The target is an HNH endonuclease signature motif containing protein from Enterobacterales.

Target sequence: MTLTIENVDLTDFTYDESARYQIRFCAKDTGVMQPGRVARCWVPSLGKLYPINNIVWLLHGKRIPEGVTIRHIDGDRANNRIDNLYPHITESTVKRLMKAGVYND

Starting minibinder: QTPVDHLMDQIRKAKSSRAIIVLIRGALLAAGGPTTEAELRRIFETAMEQARGMSAKERRRIANFIRRRTKNHPGLKAALAEKVRELLALQ

Predicted structure:
């Protein structure tokens, strides 16, 4: 399933470049970051900790298709500015879509 | 590096025209917004450069993909036309 702002309820989240991880929940700076992992925050609609890079991506009206990961351009996993994020299609997903014929226009 | 630079890096590692097309379609779908003609030109030029080392069939697939994507973009189509013809002539 392709994730979008329409099918992942992110009510009360806002993008704010001055926040520690560039996200606020109910106007409060939010998020935690464990060593070796991306910054995450609790998302009530999902009932779990969820990657902040994905939240920022979706809040900007972008999509996360199955097999796409959102990665950090400068390698700093705490920097979730929208201009530091890019979509990466995993090699296994490329192979699967090629096999399924999802390359024809 | 920009998001387009990272896509171009993935294209440069692709071993087939089908992989290149999947990469481009996936990245554009995920972006969800407008990709400029300058960005598309860079992406398509990188795809053609990677395809130069592939079979004639693979090169045709890339050329056809680009032609379809640019048919409604005459400036971009014109900008890429010489490289498309060159790619097909390598046969």

All structures and binding outcomes here are computed predictions, and none has been measured.

Problem: Is the I21K variant predicted to be a stronger binder than the starting design?

Solution: No, weaker. I21, on binder helix 2, rests against target Y103, and with lysine the complex cannot be modelled reliably. A charged group probably suits this aromatic surface poorly. The starting design remains the current lead.

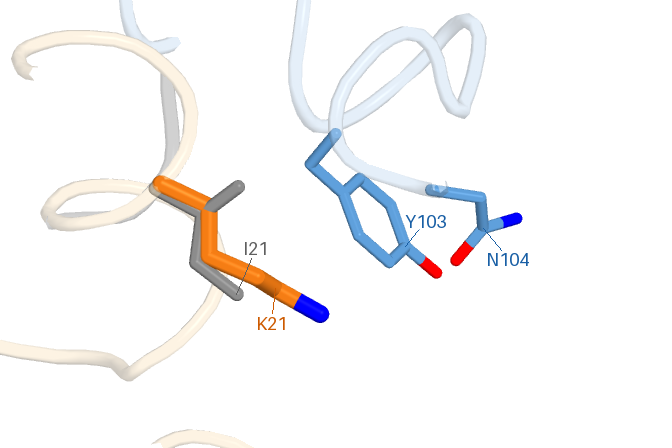
I21K laid onto the earlier pose near target Y103 and N104, with the old side chain gray, the new one orange and target residues blue. Dashes in these pictures mark polar contacts in a single prediction; the text follows the consensus of the predictions, so the two can differ.

Problem: Is L23V likely to strengthen binding?

Solution: No, it is predicted to be neutral. Leucine on helix 2 lies against target V94, while the shorter valine only grazes V94 and I89. Binder R25 gains a salt bridge to target D105, which may compensate. Leucine stays.

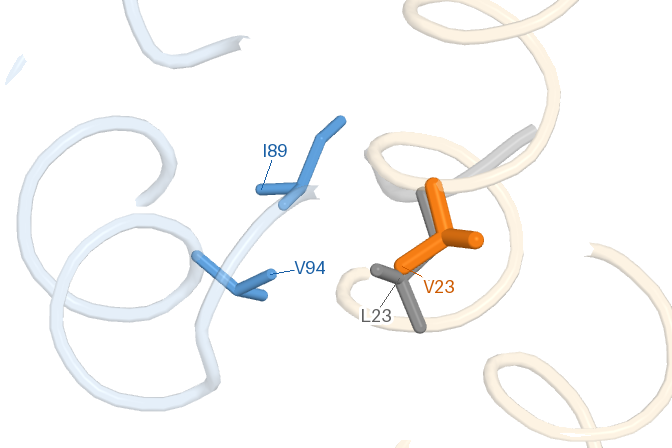
L23V beside target I89 and V94.

Problem: Should H6Y be considered a gain-of-binding variant?

Solution: No, it is predicted to lose binding. H6, on helix 1, sits against target Y86, whereas the tyrosine variant has no dependable placement. The larger ring may not fit, and histidine stays.

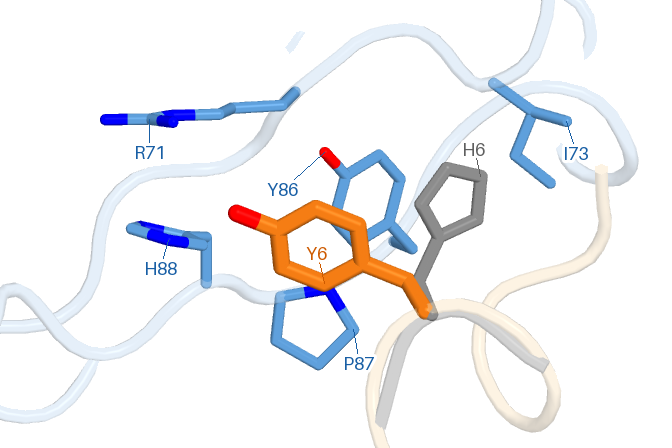
H6Y laid onto the earlier pose, near target I73, Y86 and H88.

Problem: After P34Q, is the binder expected to attach better than before?

Solution: Yes, far better. Proline in this binder loop makes no lasting target contact. Glutamine hydrogen-bonds to target K62 and the backbone of H60 and G61, which probably explains the gain, since its amide can both donate and accept hydrogen bonds.

Elsewhere, binder V22 and L29 gain contact with target M98 and L3 respectively, and binder R25 forms a salt bridge with target D105. Binder Q10 loses its hydrogen bond to target H88, and binder R68 its packing against D105. This variant becomes the current lead.

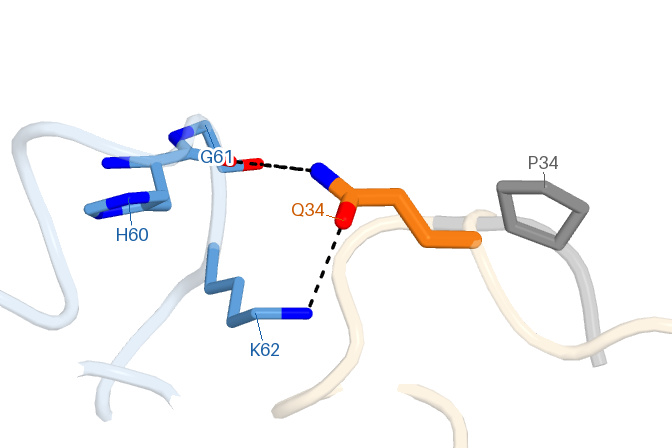
P34Q beside target H60, G61 and K62.

Problem: Does V22L make a worse binder than the current lead?

Solution: Yes, it is predicted to bind far worse. Valine on helix 2 nestles among target V94, L97, M98 and Y103. Leucine loses L97, and binder L29 parts from target L3. Both side chains are hydrophobic, so shape is the likely difficulty. Valine stays.

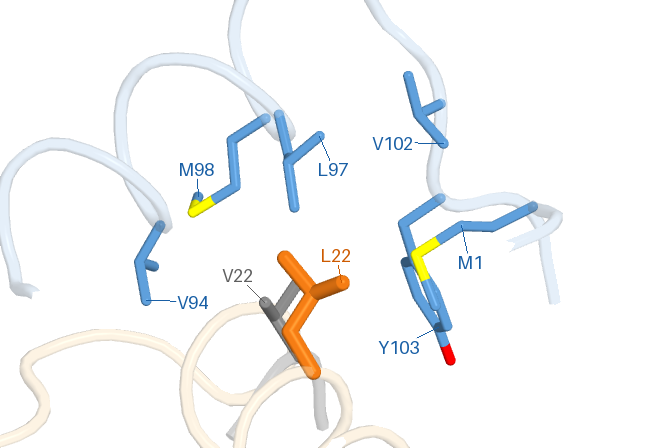
V22L among target V94, L97, M98 and Y103.

Problem: Is the A27F variant a stronger binder than the current lead?

Solution: Yes, it is modelled as stronger. Alanine on helix 2 has no steady partner, while phenylalanine reaches target P87. Aromatic rings often pack well against proline, a plausible source of the gain. The current lead now carries A27F/P34Q.

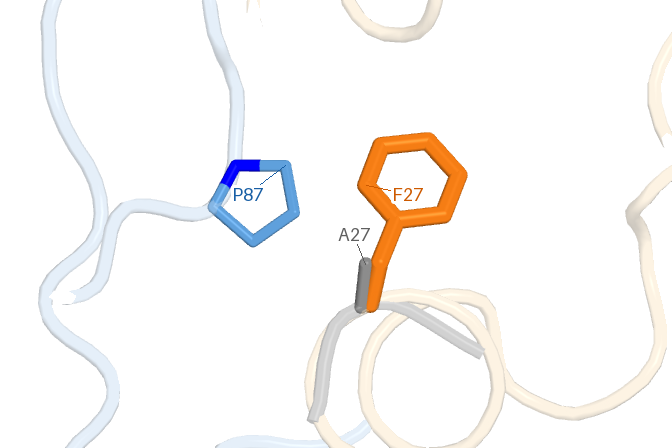
A27F beside target P87.

Problem: Is V22M likely to strengthen binding?

Solution: No, it is predicted to weaken it greatly. Methionine keeps valine's contacts with target V94, L97 and Y103 and adds M98, but binder Q34 loses its hydrogen bond to the target G61 backbone. The longer side chain may nudge the binder out of position, and it is not kept.

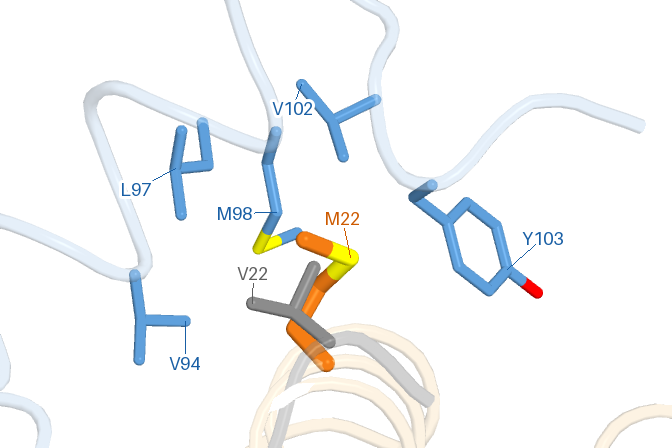
V22M among target V94, L97, M98 and Y103.

Problem: Should G32Q be considered a gain-of-binding variant?

Solution: No, predicted binding falls. This loop glycine skims target G61 and K62. Glutamine leans on target R63 instead, and binder R25 gains packing against target D105. These added contacts do not explain the loss, though the loop may need glycine's flexibility. Glycine stays.

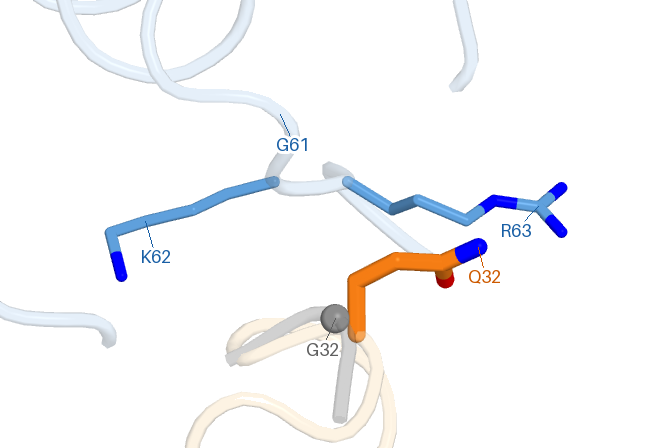
G32Q near target G61, K62 and R63.

Problem: After Q34L, is the binder expected to attach better than before?

Solution: No, less well. Leucine only brushes target H60 and K62, and its hydrocarbon side chain cannot supply glutamine's hydrogen bonds. Their loss is the likely cost, and glutamine stays.

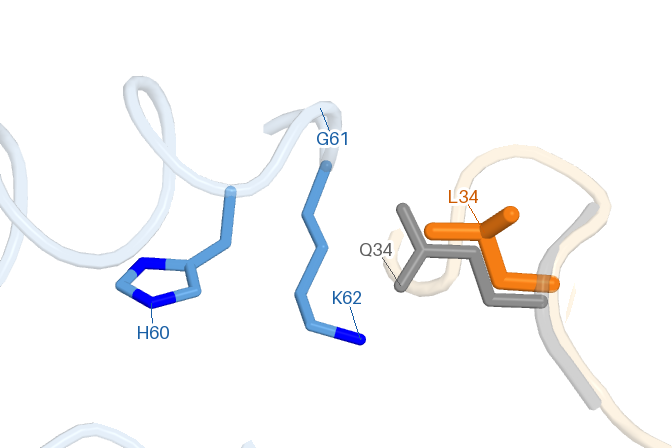
Q34L beside target H60, G61 and K62.

Problem: Does P3A make a worse binder than the current lead?

Solution: No, it is predicted to bind better. Proline, early in helix 1, touches target I73 and Y86, while alanine keeps only Y86. The contacts do not account for the improvement. The current lead becomes P3A/A27F/P34Q.

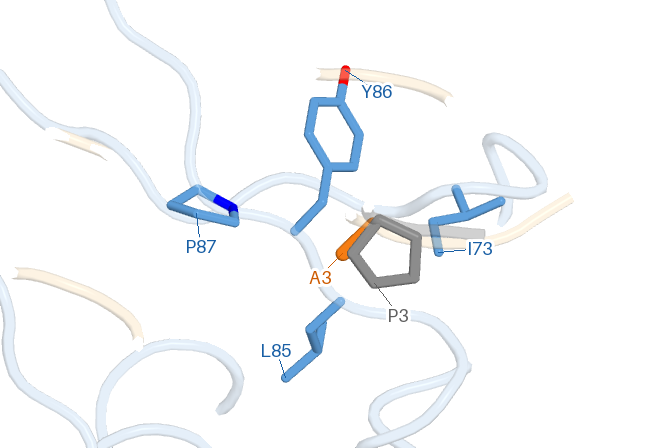
P3A near target I73, L85, Y86 and P87.

Problem: Is the A30M variant a stronger binder than the current lead?

Solution: No, it is computed to be far weaker. A30, on helix 2, tucks against target P65 and P87 while its backbone hydrogen-bonds to target W57 and the backbone of R63. Methionine yields no trustworthy model of the complex, suggesting that this close approach leaves little room. Alanine stays.

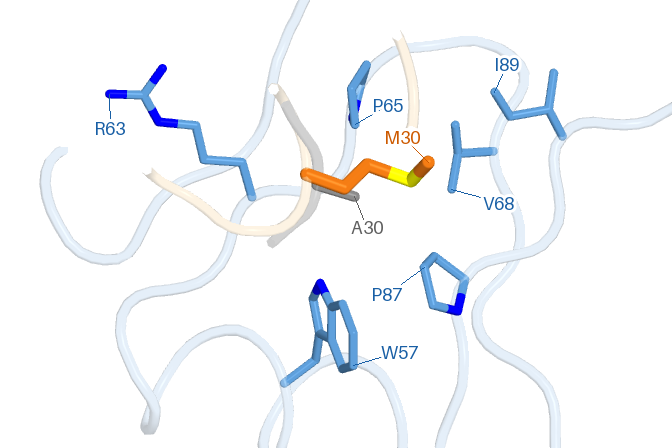
A30M among target W57, R63, P65 and P87.

Problem: Is R69A likely to strengthen binding?

Solution: No, the expected effect is neutral. The replacement removes a salt bridge from helix 4 to target D105, and binder R18 stops packing against target Y103. The bridge seems to contribute little, as is common for exposed charge pairs. The current lead is unchanged.

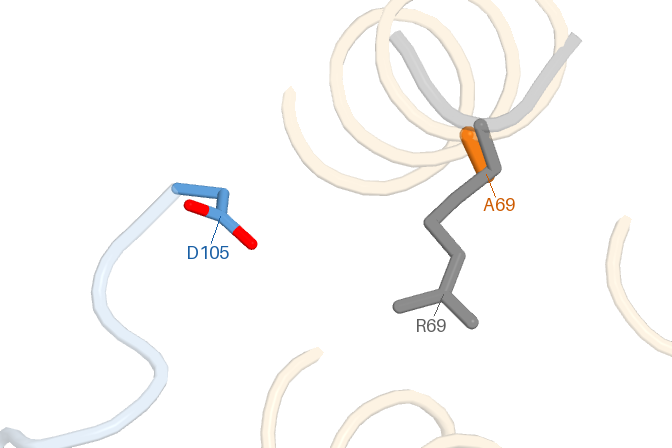
R69A near target D105.

Problem: Should A30I be considered a gain-of-binding variant?

Solution: No, the predicted loss is large. As with A30M, the binder cannot be placed with confidence. Both results suggest that extra bulk, even if hydrophobic, keeps the backbone from reaching target W57 and R63. Alanine is retained.

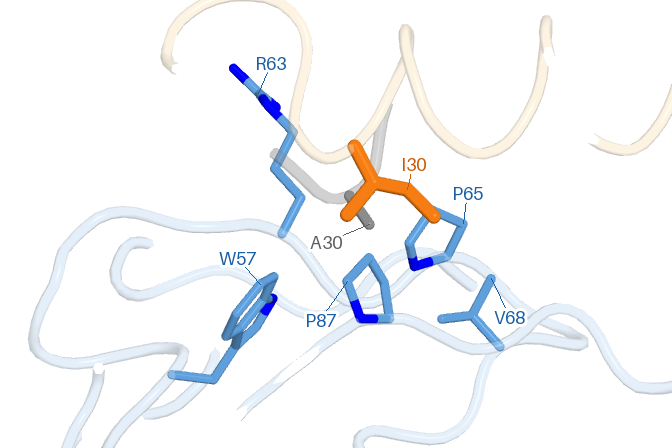
A30I among target W57, R63, P65 and P87.

Problem: After R68K, is the binder expected to attach better than before?

Solution: No, about as before. Arginine on helix 4 hardly reaches target D105, while lysine lies against it and hydrogen-bonds to its backbone. D105 ends the target chain and may be too mobile to anchor the binder. Arginine stays.

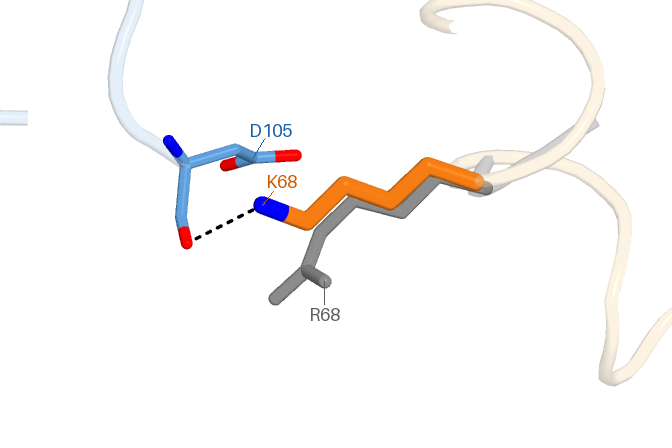
R68K beside target D105.

Problem: Does V22A make a worse binder than the current lead?

Solution: Yes, its modelled binding is far worse. Alanine keeps contact with target V94 but trades L97 for E91, and binder R18 no longer rests against target Y103. Alanine is probably too small to fill this hydrophobic site. Together with the leucine and methionine trials, this suggests a close fit to valine, which stays.

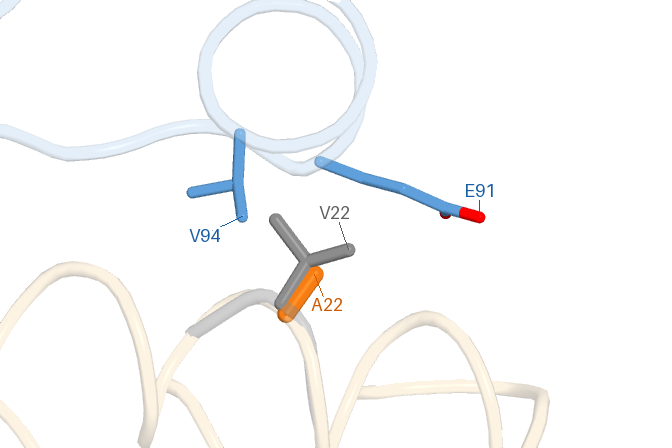
V22A near target E91 and V94, with the old binder laid onto the new pose.

Problem: Is the R18L variant a stronger binder than the current lead?

Solution: No, predicted binding is about the same. Arginine on helix 2 contacts target M98 and Y103 and hydrogen-bonds to the latter. Leucine keeps only M98, so this position's link to Y103 appears dispensable. The replacement is not carried forward.

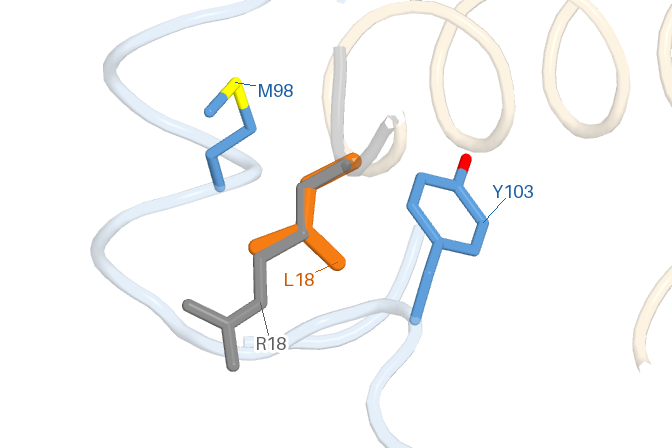
R18L beside target M98 and Y103.

Problem: Is G26W likely to strengthen binding?

Solution: No, it is computed to be about neutral. Glycine on helix 2 makes only glancing contact with target P65, V68 and I89. Tryptophan lies against all three, reaches target L97 and hydrogen-bonds to the backbone of target E66. The cost of accommodating so large a ring may offset these new contacts. Glycine stays.

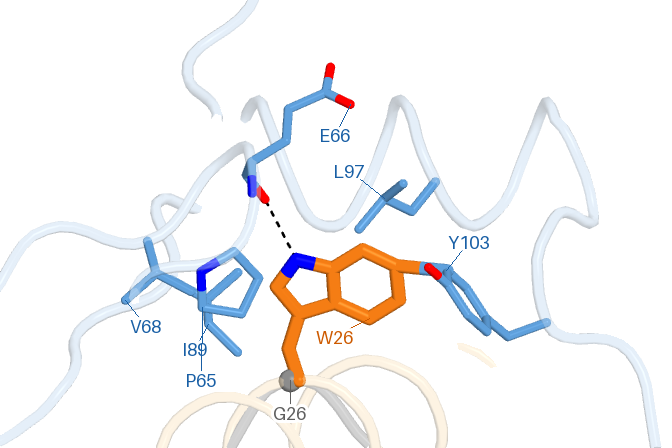
G26W among target P65, E66, V68, I89 and L97.

Problem: Should Q34D be considered a gain-of-binding variant?

Solution: No, it is predicted to lose binding. Aspartate in this loop forms a salt bridge with target K62 but gives up the hydrogen bonds to the backbone of H60 and G61. It is shorter than glutamine and lacks the amide donor. As with leucine, losing those backbone bonds is the likely cost, and glutamine stays.

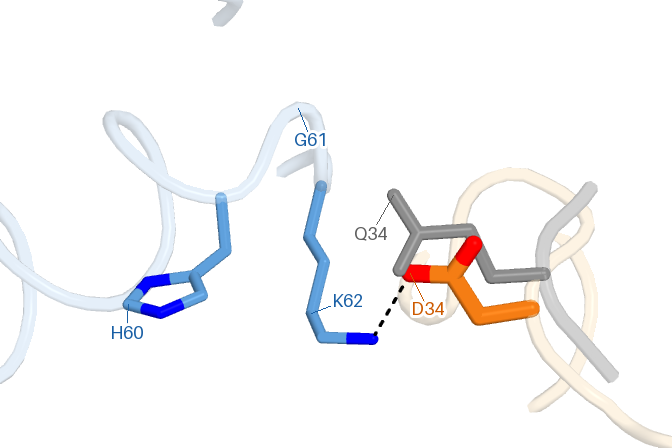
Q34D beside target H60, G61 and K62.

The best design overall carries P3A/A27F/P34Q. It is predicted to bind far better than the starting design, and its interface is modelled with confidence.

Final sequence: QTAVDHLMDQIRKAKSSRAIIVLIRGFLLAAGGQTTEAELRRIFETAMEQARGMSAKERRRIANFIRRRTKNHPGLKAALAEKVRELLALQ

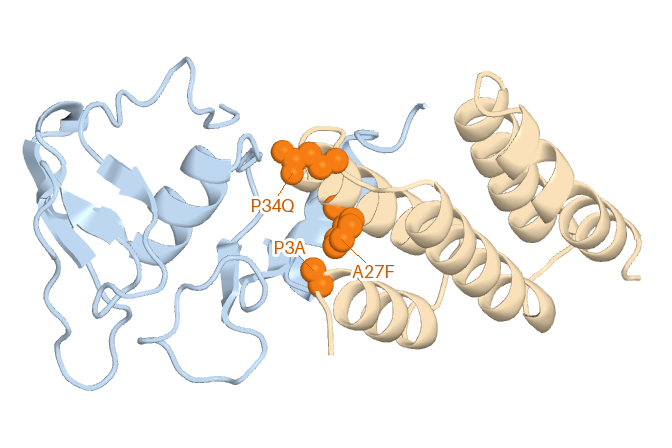
The whole final complex, with the target pale blue, the binder pale orange and the side chains that differ from the start as orange spheres.

The predictions favor a binder that fits helix 2 closely against the target. That means a hydrophobic side chain such as isoleucine at position 21 against target Y103, valine at 22 against target V94 and L97, phenylalanine at 27 on target P87, and a small alanine at 30, whose backbone meets target W57 and R63. In the following loop they favor glycine at 32 and glutamine at 34, whose amide reaches target K62 and the backbone of H60 and G61. On helix 1, alanine at 3 and histidine at 6 suit the surface around target Y86.

The predictions disfavor lysine at binder position 21, tyrosine at 6, glutamine at 32, and proline, leucine or aspartate at 34. They weigh heavily against a larger or smaller side chain at 22 and added bulk at 30. The replacements tried at 18, 23, 26, 68 and 69 change little, so neither extra contacts nor a charge pair with target D105 is in itself a reason to expect stronger binding.